Scientist: A tryptophan juts from the target's first helix, with other aromatic and aliphatic side chains around it. The protein is a phospholipid/glycerol acyltransferase domain-containing protein from Mycosphaerellales, possibly just one domain of it, and the binder is a 72-residue minibinder.

The target sequence is: MCYDTASRIAATIWLGSQTIFTKHNHAEITLSGLGQIRQGESAIVVSNHVGWTDFYMIQELAIEAGMLGRSRWFAKAQLKYVPFLGWGLIAYSEATRYTAEKRHEAETWCKASGKRLGKHLLYPRTKGFVACVQNLRKTQHVTAVYDVTIAYAKDGKVFQLPPSFVESLMVPDLDKDYQFFAHIDRYSISTLPEGNEEISQWLEERWLRKGELLERLEHLLAEGKPWDESSLSTMKLN

The starting binder is: SDEEELIEILEKMEKALKKLMELIKKGASPESILKMVKELEKLFKKLDKWFKRNFPDFDDDGVVFVFDPDPN

Predicted complex (target, then binder):
């Protein structure tokens, strides 16, 4: 298995792409809750999925945490980490991102199942999360869950419309037309419940809170107000 | 082999990205830059297909990332 070589090459590719996105094309990523990030901490990361540029948002977080090139995801069926070379593309595949069709399916399922659904979200994939928590809490070195909320706007008007892959690499001055925002909440893994169903419910509750944050961001956008902690902490919605 | 295919895709992506960065640095035409961006997009799609073939149960079991320091 040549995963070490593949991971090294992939890290170079990802860093290069990030440099084009943020440095050359001036995508201004606002990170909220950054004070909760601990350098070099092994953590489980969960996020909503909006579009292709979510890759850049998670990678910016990894850079801030000192973890670039060390991000992996858990493949339960193989009982081992999957290299970071492909998880961004797979996590951003059209099958897992927010679309009107998938939103309708989630609404139908939640109504039939008696579940609540957060605004601007699909229902969370709890089974993989539960498996990851139960497996990794035994290791002692994985100490946290980072709950990441990703948001975008276009033209100061259109909520949750990120640039395409091509636009991310082609459009100079992305900050003129786009806003990029990620919020991080850190939870100590020791504070998560022990039972599988309770861990599922824990994630479901965080998804509802994630929906509330997204709704606040949408309202701030409609009012022409900035996406900063001051505006978010004082905002009252309905 | 599947491993050789993975390395070949990644090496092509690395070369294409380096070329793209050089084109951007020297102020090349938008058409030249777009051509390289489209090549990268094609290579990312090949990488996605490779991953789905080699990890077929991935797409719906949940997407969980792990930050894990390399102790080396």
């Amino acid at each position: 298995m040549c995963y070490d070589t593949a991971s090294r090459i992939a890290a170079t590719i990802w860093l290069g792409s990030q440099t084009i996105f943020t440095k050359h094309n001036h995508a201004e990523i606002t990170l909220s809750g950054l004070g909760q990030i601990r350098q070099g901490e092994s953590a489980i990361v969960v996020s909503n999925h909006v579009g292709w540029t979510d890759f850049y948002m998670i990678q910016e977080l990894a850079i801030e945490a000192g973890m670039l090139g060390r991000s992996r995801w858990f493949a339960k069926a193989q009982l081992k980490y999957v290299p970071f070379l492909g998880w961004g593309l797979i996590a951003y595949s059209e099958a897992t991102r927010y679309t009107a069709e998938k939103r309708h399916e989630a609404e139908t399922w939640c109504k039939a199942s008696g579940k609540r659904l957060g605004k601007h979200l699909l229902y969370p994939r709890t089974k993989g999360f539960v498996a990851c928590v139960q497996n990794l809490r035994k290791t002692q070195h994985v100490t946290a869950v980072y709950d990441v909320t990703i948001a975008y706007a276009k033209d100061g008007k259109v909520f949750q419309l990120p640039p395409s892959f091509v636009e991310s690499l082609m459009v100079p001055d992305l900050d003129k037309d786009y806003q990029f925002f990620a919020h991080i909440d850190r939870y100590s893994i020791s504070t998560l419940p022990e039972g599988n169903e309770e861990i599922s419910q824990w994630l479901e509750e965080r998804w509802l809170r994630k929906g509330e944050l997204l709704e606040r961001l949408e309202h701030l956008l409609a009012e022409g107000k900035p996406w900063d902690e001051s505006s978010l902490s004082t905002m009252k919605l309905n | 082999s599947d491993e050789e295919e993975l390395i070949e895709i990644l090496e092509k992506m690395e070369k294409a990205l380096k070329k793209l960065m050089e084109l951007i640095k020297k102020g090349a035409s938008p058409e030249s830059i777009l051509k390289m961006v489209k090549e990268l997009e094609k290579l990312f799609k090949k990488l996605d297909k490779w991953f789905k073939r080699n990890f077929p149960d991935f797409d719906d079991d949940g997407v969980v990332f792990v930050f894990d320091p390399d102790p080396n």

How do they meet?

Colleague: All the structures and binding outcomes here are computed, and none comes from measurement. The binder's first helix lies along the target's first helix. Its second reaches that tryptophan, Trp14, and the target's helical patch of Phe165, Val166, Leu169 and Met170. A short third helix and a tail follow. Each mutant is compared with the working design, the best so far.

Scientist: What happens with p.Leu6Phe, p.Ile24Ala and p.Leu40Tyr together?

Colleague: They are predicted to weaken binding greatly. Binder residue 6 leaves the target's Tyr3 and Ala6 for Val82 and Leu85, while the shortened residue 24 loses hold of the target's Ile20 and His24. Tyr40 gains contacts, including a hydrogen bond to the target's Ser17. Disturbing both ends of the first helix may outweigh that gain, but the effects cannot be separated.

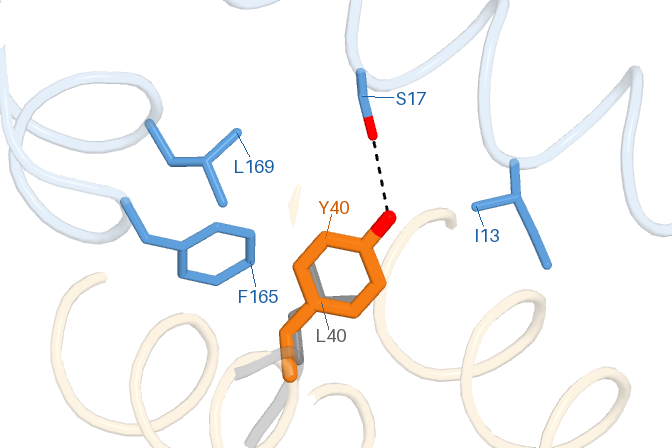
The p.Leu40Tyr site with target Ile13, Ser17, Phe165 and Leu169; close-ups show the old side chain in gray, the new in orange and target residues in blue. These views use one predicted model apiece and draw its polar contacts as dashes; the text counts only contacts that most of the models share.

Scientist: And p.Val37His, p.Phe44Tyr and p.Val64Ala?

Colleague: This mutant underperforms badly in silico, and its placement is too uncertain to read new contacts. Originally, the binder's Val37 sits against the Phe165 patch, Phe44 among the target's Trp14, Trp52 and Phe165, and Val64 beside the target's Phe129 and Cys132. Polar groups in greasy surroundings could be costly, as could trimming the valine.

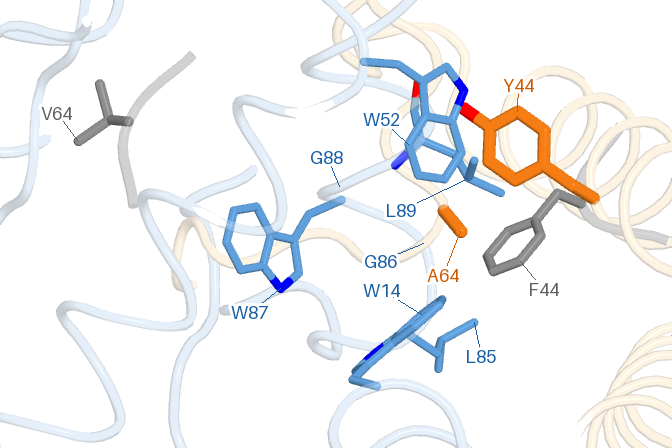
The p.Val64Ala and p.Phe44Tyr substitutions laid onto the earlier pose, with target Trp14, Trp52, Trp87 and Leu89.

Scientist: What about p.Phe58Leu, in the third helix?

Colleague: It is predicted to be neutral, so the working design stays. The phenylalanine rests on the target's Trp73 and Ile90, whereas leucine finds Leu89. One hydrophobic contact seems to substitute for another.

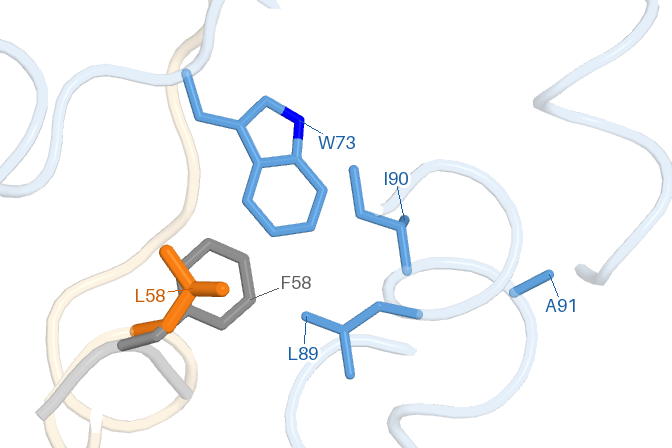
The p.Phe58Leu site with target Trp73, Leu89 and Ile90.

Scientist: How does p.Phe67Lys fare in the tail?

Colleague: It is expected to hurt. Phe67 lies among hydrophobic target residues, including Val45, Leu61 and Tyr146, and makes a backbone hydrogen bond with Ala43. Lysine only grazes the target's Arg70, and the binder shifts. A charged side chain probably cannot replace the ring in such nonpolar surroundings.

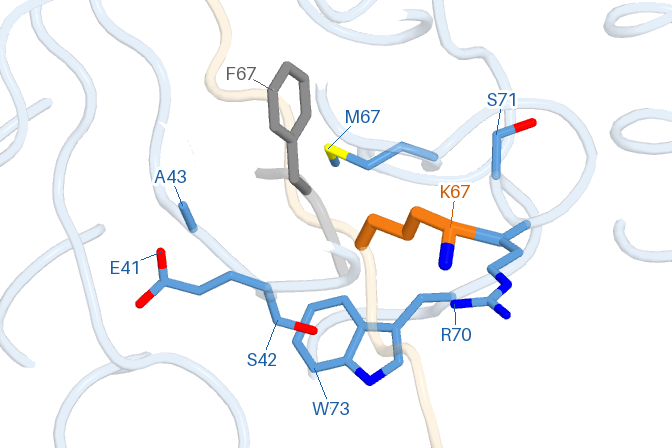
The p.Phe67Lys site with target Ala43, Met67, Arg70 and Trp73.

Scientist: Suppose we combine p.Leu17Ile, p.Leu34Phe and p.Val37Phe.

Colleague: The combination is predicted to be strongly deleterious, and no reliable binding arrangement emerges. In the working design, Leu17 meets the target's Ile13 and Gly16, Leu34 meets Met170, and Val37 meets the whole Phe165 patch. All the replacements are hydrophobic, so shape is the likely trouble, though no single one can be blamed.

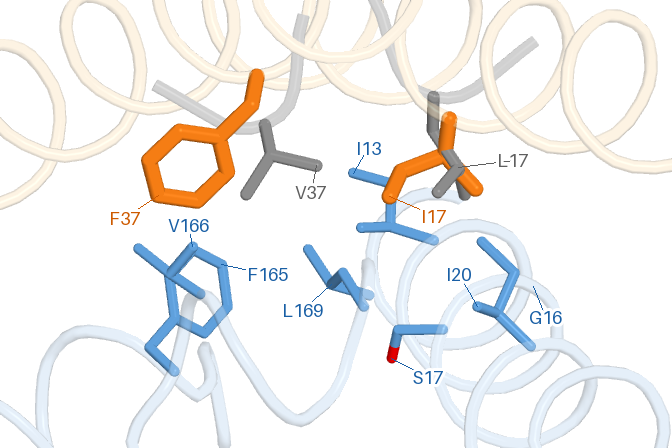
The p.Val37Phe and p.Leu17Ile sites with target Ile13, Gly16, Phe165, Val166 and Leu169.

Scientist: What does p.Phe44Trp do?

Colleague: Predicted binding is essentially unchanged. The indole keeps the target's Trp14, Trp52 and Phe165 and also reaches Trp87. This aromatic cluster apparently has room for a larger ring without rewarding it, and Phe44 stays.

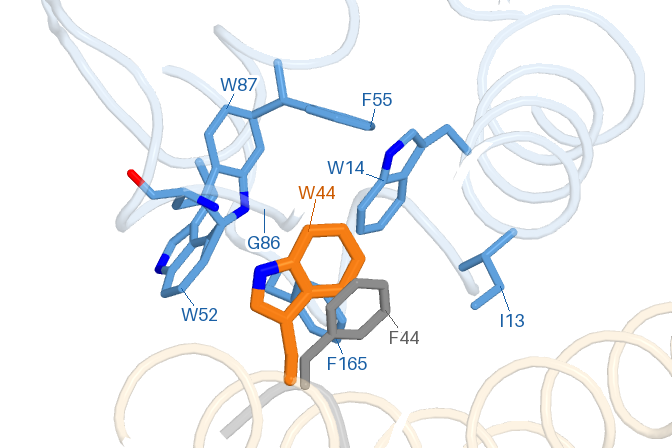
The p.Phe44Trp site with target Trp14, Trp52, Trp87 and Phe165.

Scientist: And p.Glu3Arg with p.Ile33Val and p.Phe51Asn?

Colleague: That mutant underperforms in silico. Binder residue 3 loses its contact with the target's Cys2, and Val33 keeps Met170. Residue 51 gives up the target's Trp73 and touches Leu89 instead. Losing the pairing of aromatic rings is a plausible cost, but the charge reversal could also contribute.

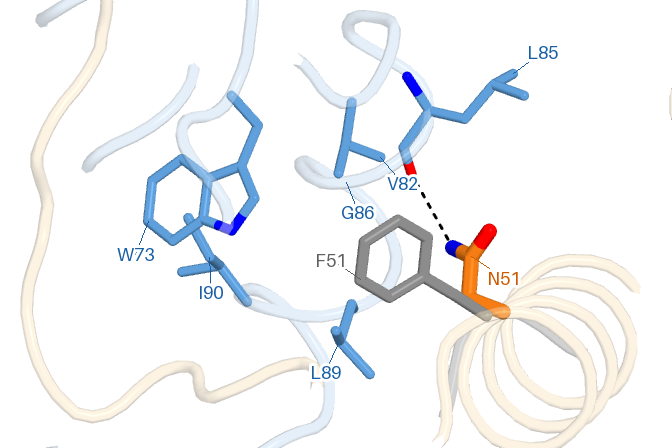
The p.Phe51Asn site with target Trp73, Val82 and Leu89.

Scientist: What comes of p.Asp48Leu, in the second helix?

Colleague: It is expected neither to help nor to hurt. Leucine retains the aspartate's contact with the target's Leu89 and adds Tyr92, which seems a better chemical match. Elsewhere, the binder's Asp61 loses its backbone hydrogen bond to the target's Gly128, so gains and losses may cancel.

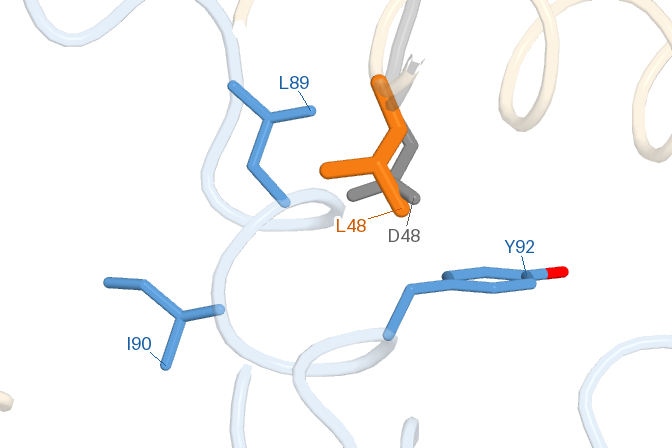
The p.Asp48Leu site with target Leu89, Ile90 and Tyr92.

Scientist: How about p.Phe58Ile?

Colleague: In silico it performs about as well as the working design. Isoleucine keeps the target's Trp73, exchanges Ile90 for Tyr92, and forms a backbone hydrogen bond to that tyrosine. Together with the leucine result, this suggests position 58 needs no ring.

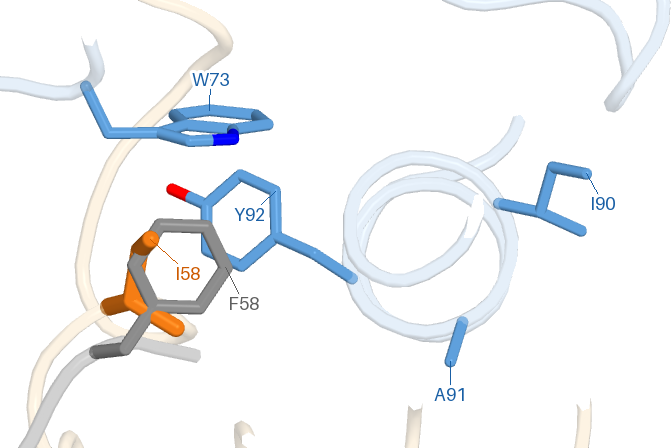
The p.Phe58Ile site with target Trp73, Ile90 and Tyr92.

Scientist: What is the effect of p.Leu17Ala?

Colleague: It is predicted to weaken binding severely. Leucine spans the target's Ile13 and Gly16, but alanine reaches only Ile13. Glycine has no side chain and leaves a hollow on a helix, which leucine presumably fills. The binder's first helix also loses contacts near its start, and a new salt bridge from its Glu14 to the target's Arg8 does not rescue the mutant.

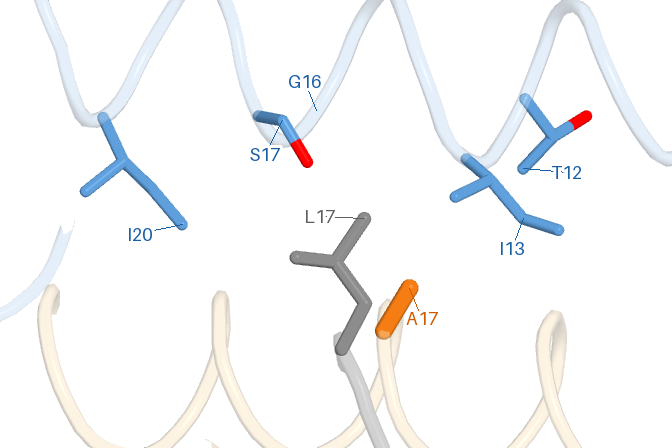
The p.Leu17Ala site with target Ile13, Gly16 and Ile20.

Scientist: And p.Val37Met on its own?

Colleague: It is expected to hurt a great deal, leaving the binder without a dependable placement. Valine fits against the target's Phe165, Val166, Leu169 and Met170, and the longer methionine probably lacks room. The histidine and phenylalanine mutants fit that reading, but this one isolates the position. Nothing has yet displaced the starting design.

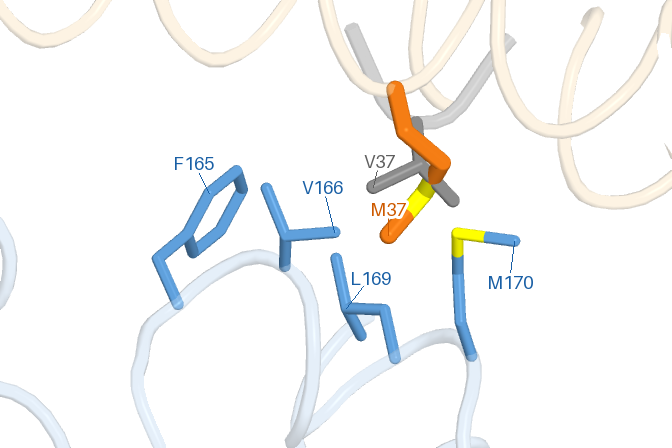
The p.Val37Met site with target Phe165, Val166, Leu169 and Met170.

Scientist: What about p.Leu47Asp?

Colleague: The prediction is neutral. Leucine leans on the target's Leu85 and Leu89, while aspartate only skims Leu85, Gly86 and Trp87. That hydrophobic contact seems dispensable, although we keep Leu47.

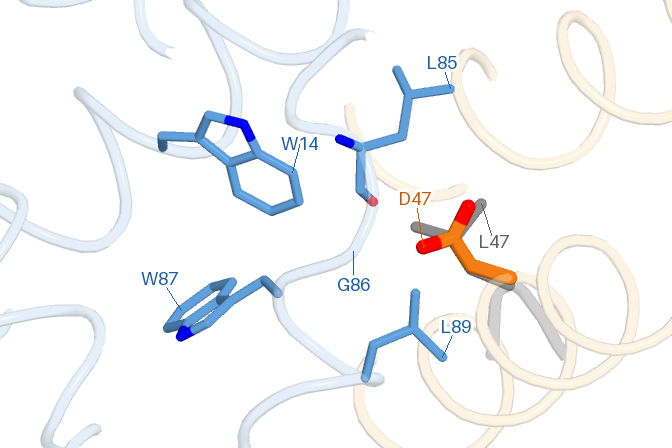
The p.Leu47Asp site with target Leu85, Gly86, Trp87 and Leu89.

Scientist: And p.Asp61Asn, in the third helix?

Colleague: It is predicted to be beneficial and becomes the working design. Aspartate has that backbone hydrogen bond with the target's Gly128, whereas asparagine only brushes Gly128 and Lys76. The binder's tail loses some contacts too, so the contacts do not explain the gain. Removing a negative charge from an acidic stretch of the binder might matter.

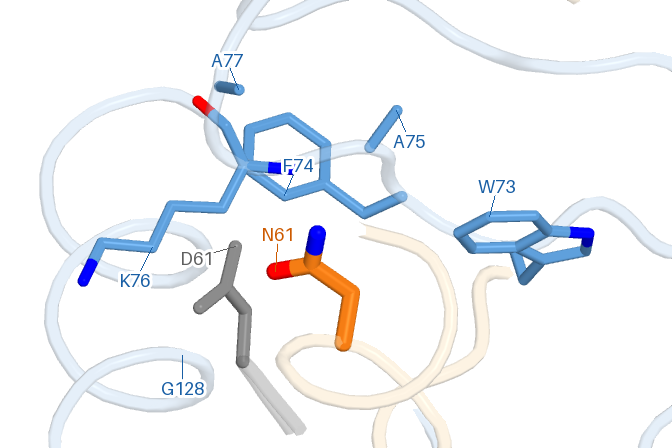
The p.Asp61Asn site with target Trp73, Lys76 and Gly128.

Scientist: On that background, what do p.Pro30Tyr, p.Leu34Met and p.Val64Pro do?

Colleague: Together they are predicted to weaken binding. Tyr30 engages the target's Met170 more fully than proline does, and Met34 adds Val166 to its Met170 contact. Residue 64 loses the target's Cys132 and scarcely reaches Ile90, and the binder moves. Proline may constrain the tail awkwardly, but it is not tested alone.

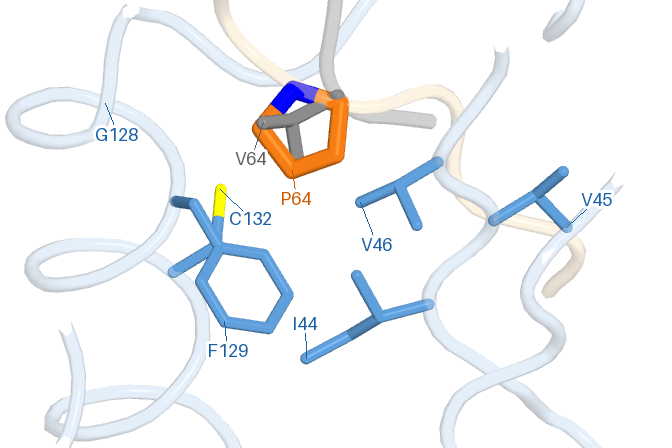
The p.Val64Pro site with target Val45, Gly128, Phe129 and Cys132.

Scientist: How do p.Ile33Asn, p.Val37Leu and p.Glu41Leu fare?

Colleague: They underperform the working design in silico. Asn33 still touches the target's Met170, Leu37 contacts the whole Phe165 patch, and Leu41 adds Tyr92 to Phe165. However, the binder's Leu40 loses its contact with Phe165. Crowding at position 37 would agree with the other mutants there, though the accompanying substitutions could share the cost.

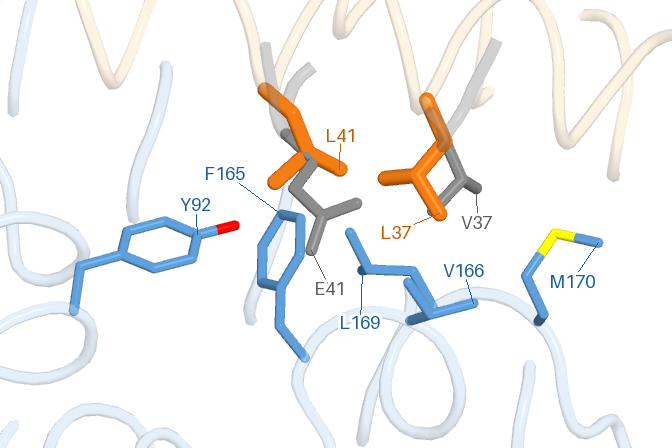
The p.Val37Leu and p.Glu41Leu sites with target Tyr92, Phe165, Val166 and Met170.

Scientist: What about p.Ile33Arg, p.Glu41Lys and p.Val63Leu?

Colleague: This mutant outperforms the working design in silico and replaces it. Arg33 and Lys41 keep their predecessors' contacts with the target's Met170 and Phe165, probably through the hydrocarbon parts of their side chains. Val63 hardly reaches the target, but Leu63 nestles against its Leu89, Gly128 and Cys132. The pose shifts, and the binder's Phe65 leaves the target's Val45. Either the new packing or the more positive charge could be responsible, since no substitution is isolated.

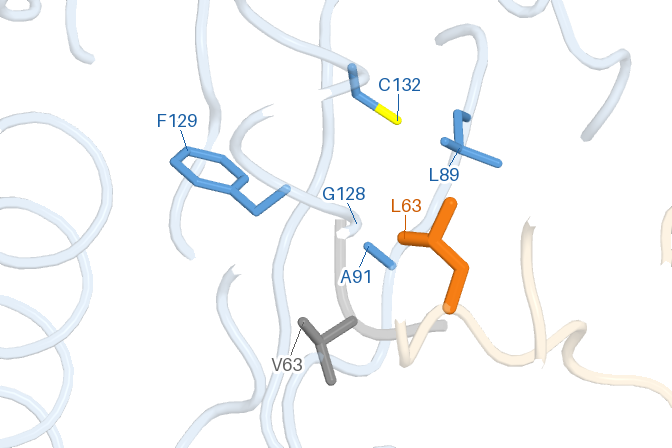
The p.Val63Leu site, with the old binder laid onto the new pose, beside target Leu89, Gly128 and Cys132.

Scientist: And p.Leu34Met by itself?

Colleague: No real change in binding is predicted, so Leu34 stays. Methionine again adds the target's Val166 to the Met170 contact. Its neutrality here suggests that the cost in the proline mutant lies with the other substitutions, although the background differs.

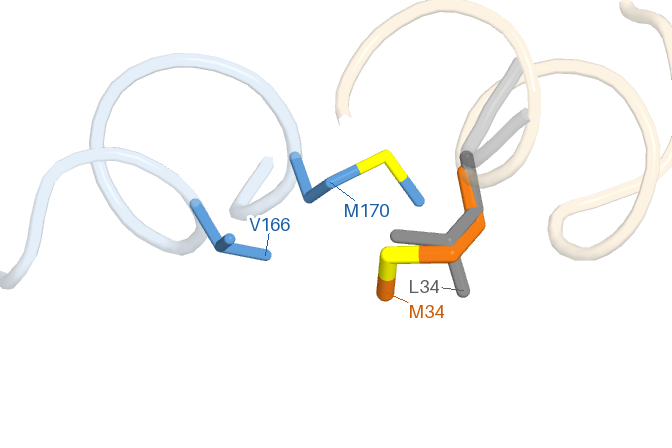
The p.Leu34Met site with target Val166 and Met170.

Scientist: Which design comes out best overall?

Colleague: The one carrying p.Ile33Arg, p.Glu41Lys, p.Asp61Asn and p.Val63Leu. It far outperforms the start in silico, with a confidently modelled interface.

Its sequence is: SDEEELIEILEKMEKALKKLMELIKKGASPESRLKMVKELKKLFKKLDKWFKRNFPDFDDNGLVFVFDPDPN

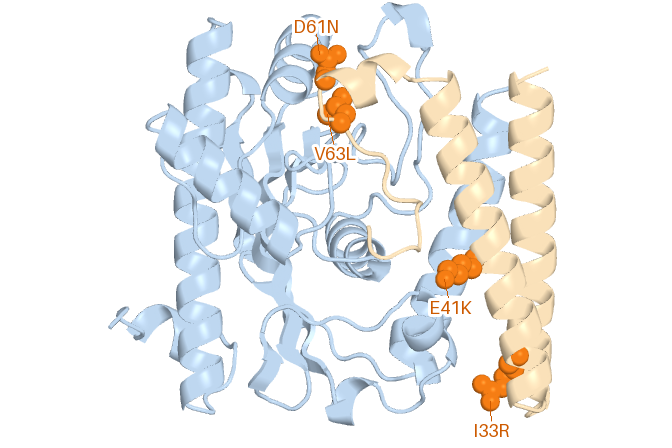
The final complex, with the target in pale blue, the binder in pale orange and side chains that differ from the start as orange spheres.

Scientist: So what does this target want from a binder?

Colleague: The predictions favor a closely fitted hydrophobic face. The clearest preferences are leucine at binder position 17, over the target's Ile13 and Gly16, and compact valine at 37, against the Phe165 patch. The binder's Leu10, Leu20, Met21 and Ile24 extend the contact along the target's first helix. At 44, phenylalanine or tryptophan suits the target's Trp14 and Trp52. Positions 34, 47, 48 and 58 tolerate the single substitutions tried.

They also favor Asn61 and, as a group, Arg33, Lys41 and Leu63. The tail's partners are less certain because they change along the way: the binder's Phe67 ends up against the target's Trp14 and Phe84. The predictions argue against shrinking residue 17, enlarging 37 or putting lysine at 67, and against assuming that an extra contact makes a better design.